Researcher: The target is the HPr family phosphocarrier protein of Pseudoclavibacter alba: MFPELPPRENAERAVRIGDPAGIHLRVAAELAAIAERSGCEVTLNECELRRAIRIVALGIRHGDVVTLRVCGPRAEGVLEELRHVLEGER

The starting design is an 89-residue minibinder: SKKKIIKKILKIVLMKLKKHGLGAEDFDVEAILEEHPDEEPEDILDKIIFKVYEKVQKQKEEEDDEEGDEEFFRKFIKKVLKVYDKLLQ

Predicted complex (target, then binder):
């Protein structure tokens, strides 16, 4: 594998939580998996998405607005994928 | 050192889960640690909690039990993180 890295991008968006149960562990784990596959650094309200149990501990509820930040390759696409999960129904 | 901290946390996690019908024998702690030899302790903890969550969710779906599992896990996770952070001091 060659060590050349794609350009790093920054994307940020406010997202309203659509799940009636808020960000529970299953959702947090899905977000963490997306972030891990992406190779990007991803935070939700300043908390790294790789820390799924800490995301759950934030106590985010239905209708809350959170800030997603993505830094890395293809950041806009990663952010859109995460947004889809957060705004969608279970 | 980090391995010892994780083992202590896992014992606490499994003891508390016994109240919900999951025994310690349902999880192979040593195998989980061997699968992730170079991971940070908190990353391993995340994976363990997720595996516990999945097992509890499957059992609750089978037992017609309507107790708010998500709120239980949120409180449980907060307690586990409090202990974990204290042990890292």
């Amino acid at each position: 594998m060659f060590p050349e890295l794609p350009p790093r991008e920054n994307a940020e968006r406010a997202v309203r939580i659509g799940d009636p149960a808020g960000i529970h562990l299953r959702v947090a784990a899905e977000l963490a998996a997306i972030a891990e596959r992406s190779g990007c650094e991803v935070t939700l309200n300043e908390c790294e998405l790789r820390r799924a149990i800490r995301i759950v501990a934030l106590g985010i509820r239905h209708g809350d607005v959170v800030t997603l930040r993505v830094c890395g390759p293809r950041a806009e696409g990663v952010l859109e994928e995460l947004r889809h999960v957060l705004e969608g129904e279970r | 050192s980090k391995k010892k901290i994780i083992k202590k946390i896992l014992k606490i996690v499994l003891m508390k889960l016994k109240k919900h019908g999951l025994g310690a024998e349902d999880f192979d702690v040593e195998a989980i640690l061997e699968e992730h030899p170079d991971e940070e302790p908190e990353d391993i903890l995340d994976k363990i909690i997720f595996k516990v969550y999945e097992k509890v969710q499957k059992q609750k779906e089978e037992e017609d039990d309507e107790e708010g599992d998500e709120e239980f896990f949120r409180k449980f996770i907060k307690k586990v993180l409090k202990v974990y952070d204290k042990l890292l001091q």

Where do they meet?

Modeller: Binder helices 3 and 4 cover a hydrophobic patch formed by target L25, A29, I53, V56 and A57. Beside it, target R50, R51 and R54 pair with acidic binder residues. All structures and binding effects here are computed, not measured.

Researcher: Is predicted binding gained or reduced with E42→I and L81→W?

Modeller: Greatly reduced. In the starting design, binder E42 on helix 3 forms a salt bridge with target R54, and L81 on helix 4 rests against target I53 and R54. The mutant has no reliable bound arrangement. Losing a charge pair and crowding the patch with tryptophan could both contribute.

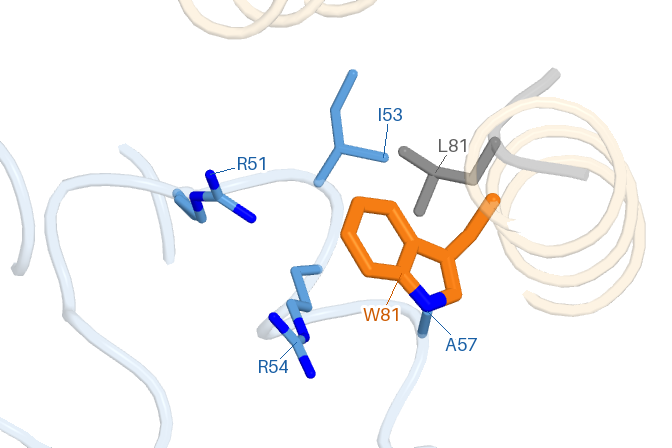
L81→W near target R51, I53, R54 and A57, with the old side chain gray, the new one orange and target residues blue. Dashes in these pictures mark polar contacts in a single prediction; the text counts only contacts that most of the models share.

Researcher: Do F50→Q and Y84→Q leave predicted binding unchanged?

Modeller: No, it drops sharply. Binder F50 covers target L25 and A29, while Y84 only grazes target R54. The mutant cannot be placed with confidence. Polar glutamine probably suits that nonpolar surface poorly, though the replacements are not tested separately.

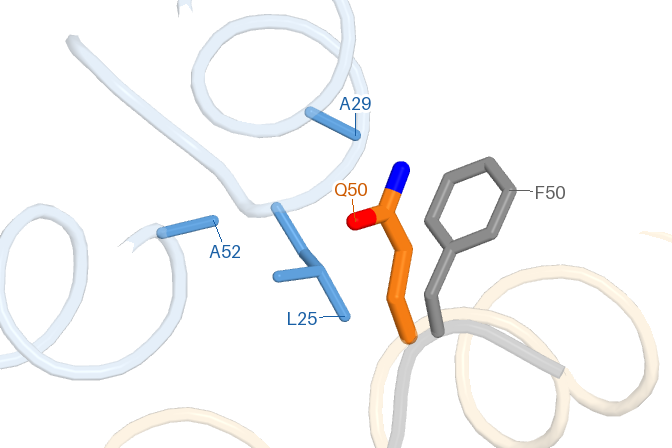
F50→Q, overlaid on the earlier design's pose, with target L25, A29 and A52.

Researcher: Is modelled binding worse or better with D43→E, L45→H and I77→M?

Modeller: Far worse. Binder D43 pairs with target R50 and R51, L45 touches target I53, and I77 meets target I53 and V56. No dependable complex emerges, so disturbed packing around I53 is only a possible explanation.

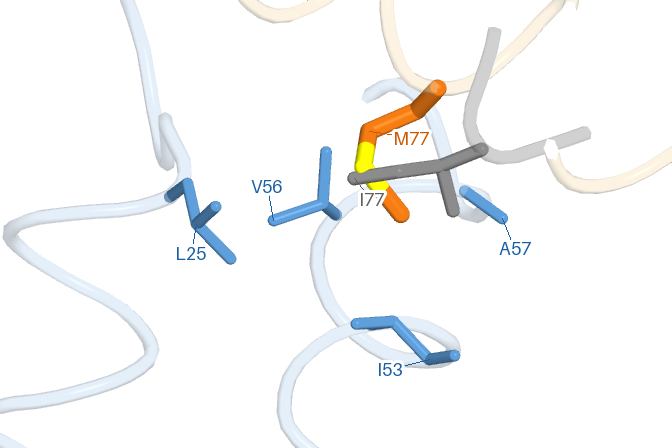
I77→M, overlaid on the earlier design's pose, with target L25, I53, V56 and A57.

Researcher: Is binding expected to be gained or reduced with R74→N and I77→T?

Modeller: Reduced. Binder position 74 trades contact with target V56 for H24. T77 still reaches target I53 and V56, but is smaller and more polar than isoleucine. Together they probably cover the hydrophobic patch less well.

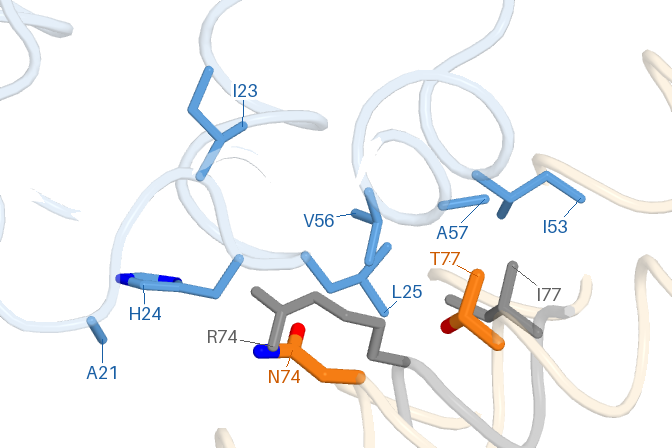
R74→N and I77→T with target H24, I53, V56 and their neighbours.

Researcher: Does E42→N leave computed binding unchanged?

Modeller: No, it goes down. Neutral N42 stays against target R51 but loses both the packing and the salt bridge with R54. Binder D46 gains a salt bridge to target R51 and loses its hydrogen bond to the I53 backbone. That exchange apparently cannot make up for the missing glutamate.

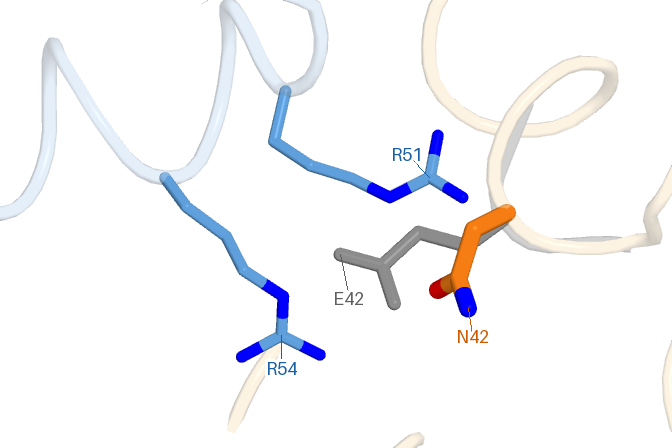
E42→N beside target R51 and R54.

Researcher: Is predicted binding worse or better with D46→N, I49→S and E70→W?

Modeller: Worse. Binder D46 hydrogen-bonds to the backbone of target A52 and I53, I49 lies against target I53, and E70 against target H24. The mutant's placement is uncertain, so its contacts cannot tell us which replacement hurts.

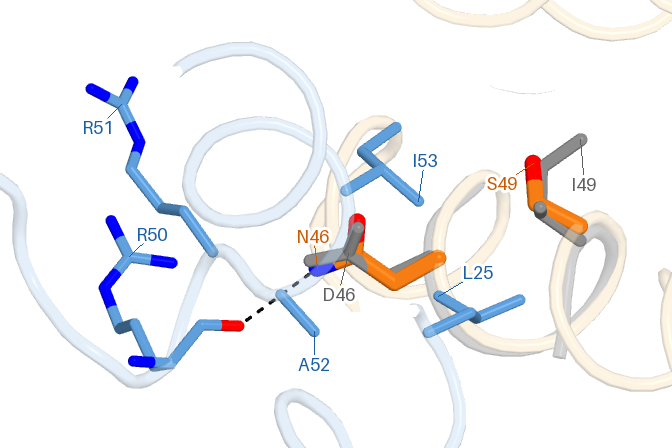
D46→N and I49→S with target L25, R50, R51, A52 and I53.

Researcher: Is modelled binding gained or reduced with K78→N and D85→N?

Modeller: Reduced, so the starting design remains the running best. Binder K78 leans on target A57, and D85 pairs with target R54. Asparagine has neither lysine's reach nor aspartate's charge, which may matter, but there is no trustworthy pose to confirm it.

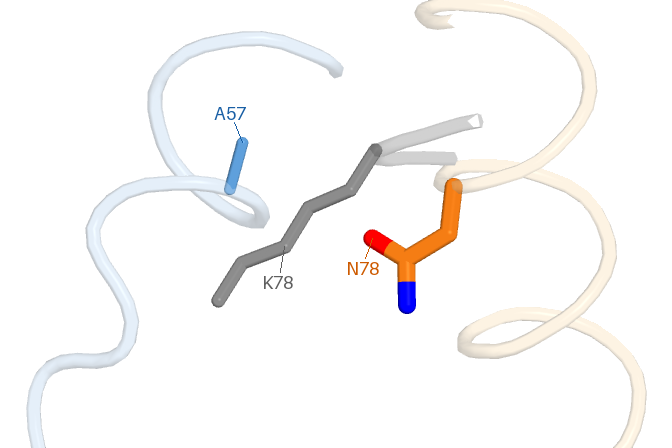
K78→N beside target A57.

Researcher: Does E70→H leave predicted binding unchanged?

Modeller: No, it goes up, and this mutant becomes the running best. On helix 4, H70 keeps the contact with target H24 and adds A21, while binder R74 gains a hydrogen bond to the A21 backbone. The ring may fit this target loop better than a flexible acid does.

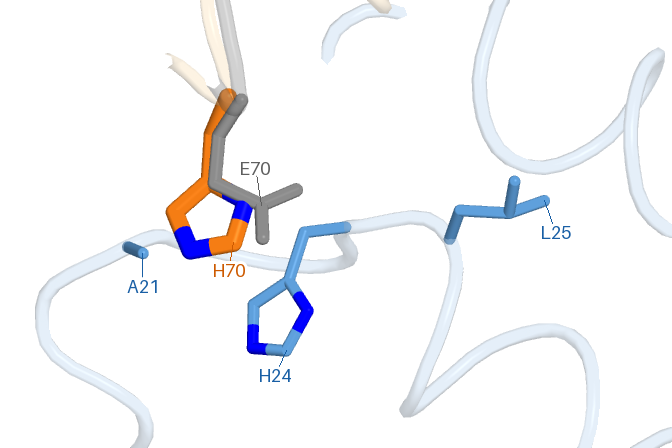
E70→H with target A21, H24 and L25.

Researcher: Is computed binding worse or better with D85→E?

Modeller: Worse, so the running best keeps D85. Either acid forms a salt bridge with target R54, and the contacts do not explain the difference.

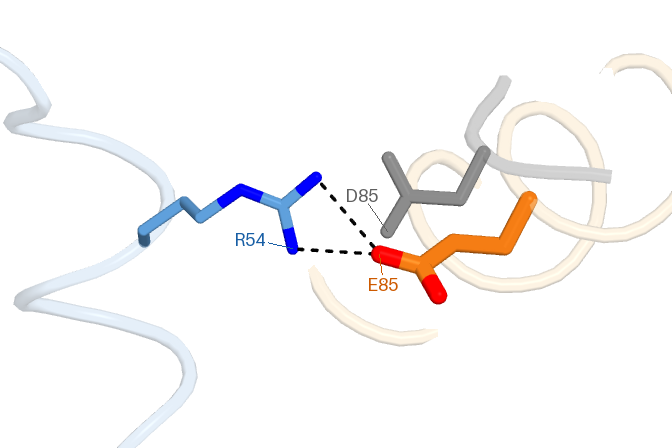
D85→E beside target R54.

Researcher: Is predicted binding gained or reduced with D46→Q and Q57→Y?

Modeller: Gained, and both helix 3 replacements carry forward. Q46 retains the hydrogen bonds to the backbone of target A52 and I53, packs against those residues, and also bonds to the R50 backbone. Its longer side chain can both donate and accept hydrogen bonds, which plausibly suits exposed backbone. Binder Y57 brushes target R26, where Q57 has no lasting contact. Either replacement could contribute.

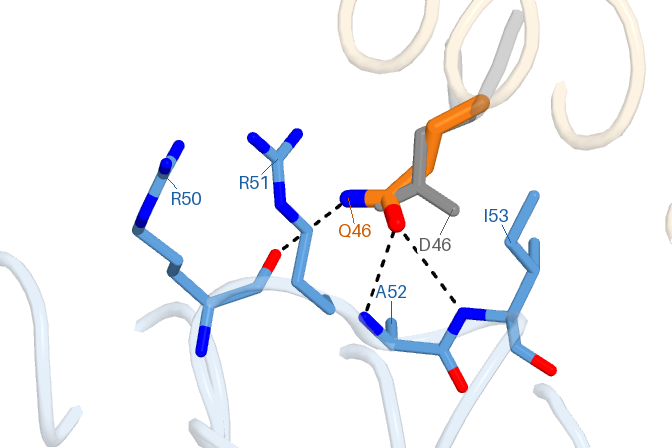
D46→Q with target R50, R51, A52 and I53.

Researcher: Do L45→I, D69→I and R74→F leave modelled binding unchanged?

Modeller: No, it rises, and all three join the running best. Binder R74 touches target V56 and bonds to the A21 backbone, but sits near the like charge of target R61. F74 gives up that bond and spreads over target V56, A57 and G59, so better packing and less repulsion may help.

Credit is uncertain, though. Binder I45 only skims target I53, where L45 packs, and position 69 has no steady target contact before or after. Elsewhere, binder Y53 gains contact with target R26, and binder E40 loses a salt bridge to target R51.

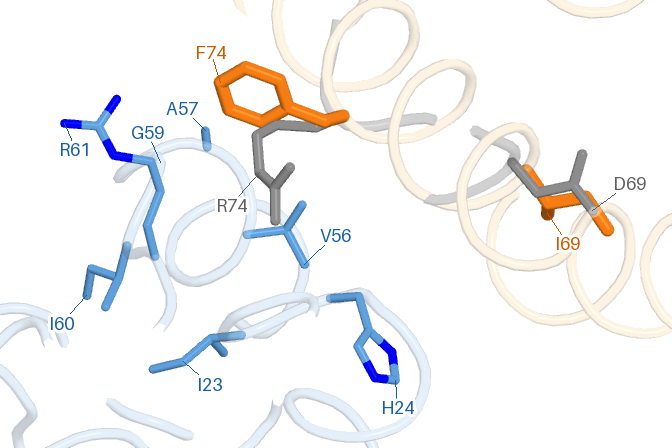
R74→F and D69→I with target V56, A57, G59, R61 and their neighbours.

Researcher: Is binding expected to be worse or better with K78→Y?

Modeller: Neither; it is about the same, and K78 stays. Lysine rests on target A57, whereas tyrosine hardly reaches it, suggesting that close packing here is not essential.

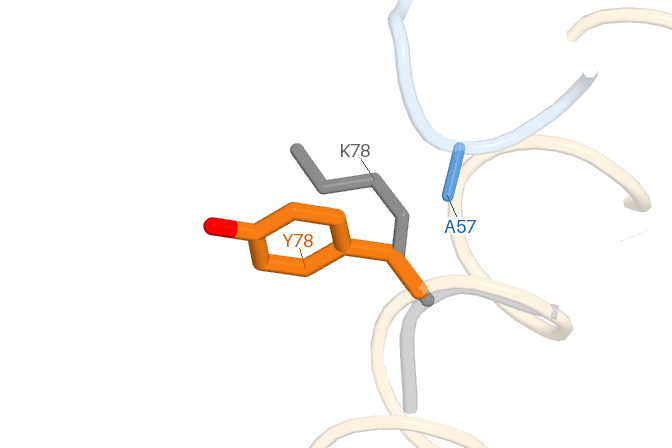
K78→Y beside target A57.

Researcher: Is computed binding gained or reduced with Q46→N?

Modeller: Reduced. N46 keeps the hydrogen bonds to the backbone of target R50, A52 and I53, but no longer packs against A52. Binder H70 also loses target A21, although Y57 gains a hydrogen bond to target R26. With the amide preserved, glutamine's extra methylene seems to matter for fit.

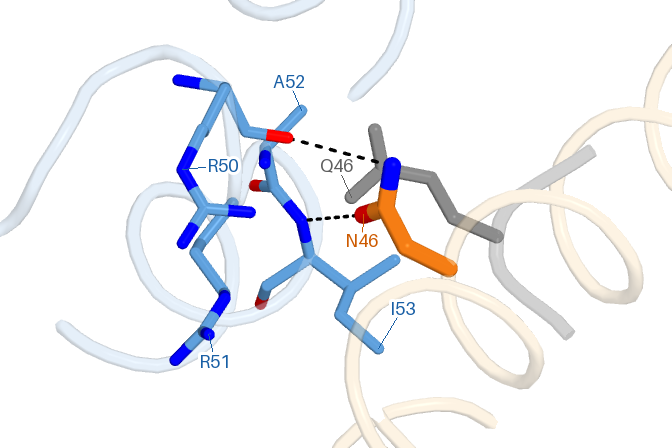
Q46→N with target R50, R51, A52 and I53.

Researcher: Do Q46→K and L81→E leave predicted binding unchanged?

Modeller: No, it falls steeply, and no convincing complex forms. Lysine cannot accept backbone hydrogen bonds as Q46 can, and would bring positive charge near target R50 and R51. Glutamate would put a charge where binder L81 meets target I53. Either could be responsible.

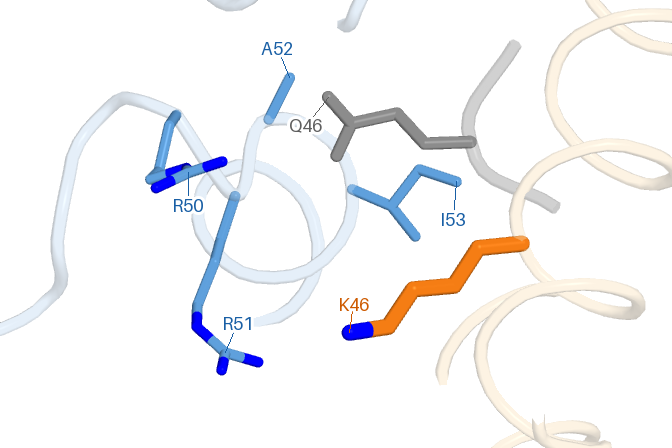
Q46→K with target R50, R51, A52 and I53.

Researcher: Is modelled binding worse or better with Y53→M?

Modeller: Neither; it is roughly unchanged, so Y53 stays. Methionine also lies against target L25 and R26, while binder Q46 gains contact with target R51 and binder F73 with target L25. An aromatic ring appears to be optional here.

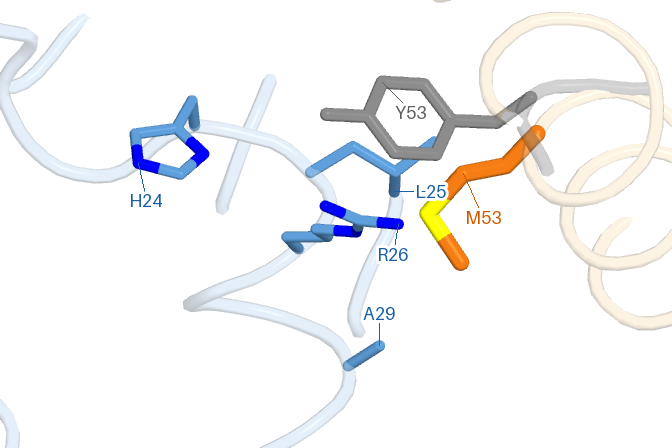
Y53→M with target H24, L25, R26 and A29.

Researcher: Is predicted binding gained or reduced with Y53→T, Y57→H and D85→K?

Modeller: Reduced. The shorter T53 keeps target L25 but loses R26, which H57 still touches as Y57 does. K85 loses the salt bridge to target R54, and binder H70 loses target A21. Reduced coverage and charge reversal are both plausible causes.

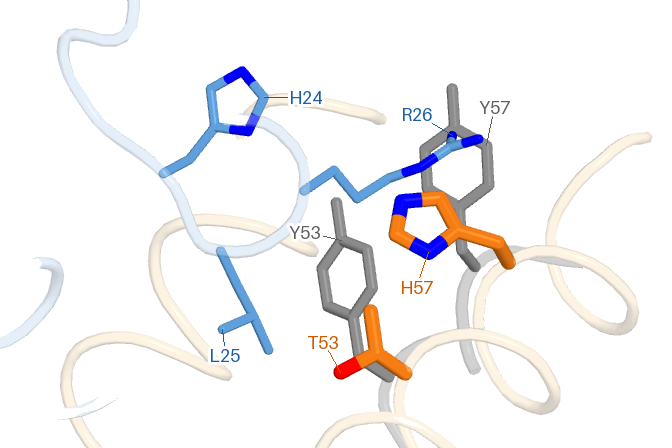
Y53→T and Y57→H with target H24, L25 and R26.

Researcher: Do F76→L and D85→E leave computed binding unchanged?

Modeller: No, it goes up, and both are kept. Binder position 76 on helix 4 has no steady target contact with either side chain. E85 preserves the salt bridge to target R54, and binder H70 loses target A21, so the contacts do not explain the gain. D85→E alone is unfavorable in an earlier design. L76 might adjust the binder's own packing, but the intervening replacements could matter too.

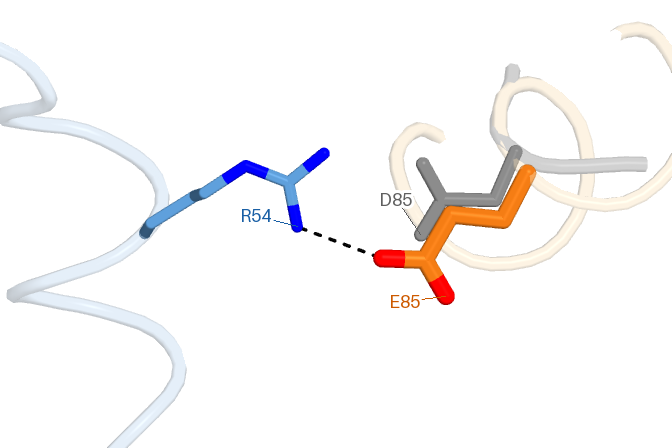
D85→E beside target R54.

Researcher: Which design is best overall?

Modeller: That last mutant, which has a confidently modelled interface and is predicted to bind far better than the start. It carries L45→I, D46→Q, Q57→Y, D69→I, E70→H, R74→F, F76→L and D85→E.

Its sequence is: SKKKIIKKILKIVLMKLKKHGLGAEDFDVEAILEEHPDEEPEDIIQKIIFKVYEKVYKQKEEEDDEEGIHEFFFKLIKKVLKVYEKLLQ

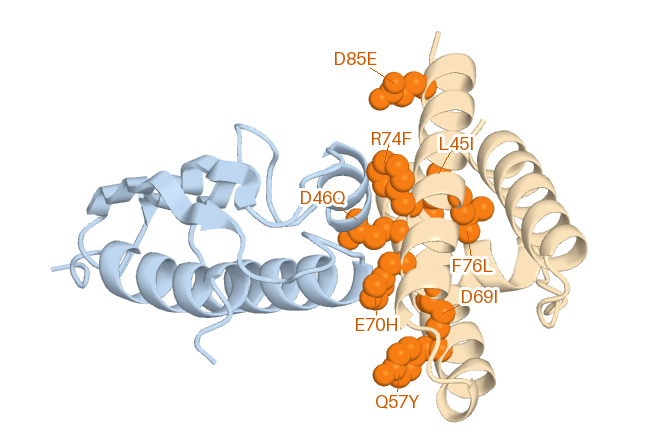
The final complex, with the target pale blue, the binder pale orange and side chains that differ from the start as orange spheres.

Researcher: What does this target want from a binder?

Modeller: The predictions favor a hydrophobic centre, with binder I49, F50, F74, I77 and L81 covering target L25, A29, I53, V56 and A57. Beside it, they favor acids at binder 42, 43 and 85 facing target R50, R51 and R54, glutamine at 46 to reach the target backbone, and histidine at 70 against target H24. Single replacements support the choices at 42, 46 and 70; the rest relies on contacts and combined replacements.

There is some freedom at binder 53, where tyrosine or methionine covers target L25 and R26, and at 78, which accepts lysine or tyrosine. The predictions argue against losing the acid at 42 or shortening Q46 to asparagine. Less directly, they disfavor polar or charged side chains in the hydrophobic centre, tryptophan at 81, and lysine at 46 or 85 beside the target's arginines.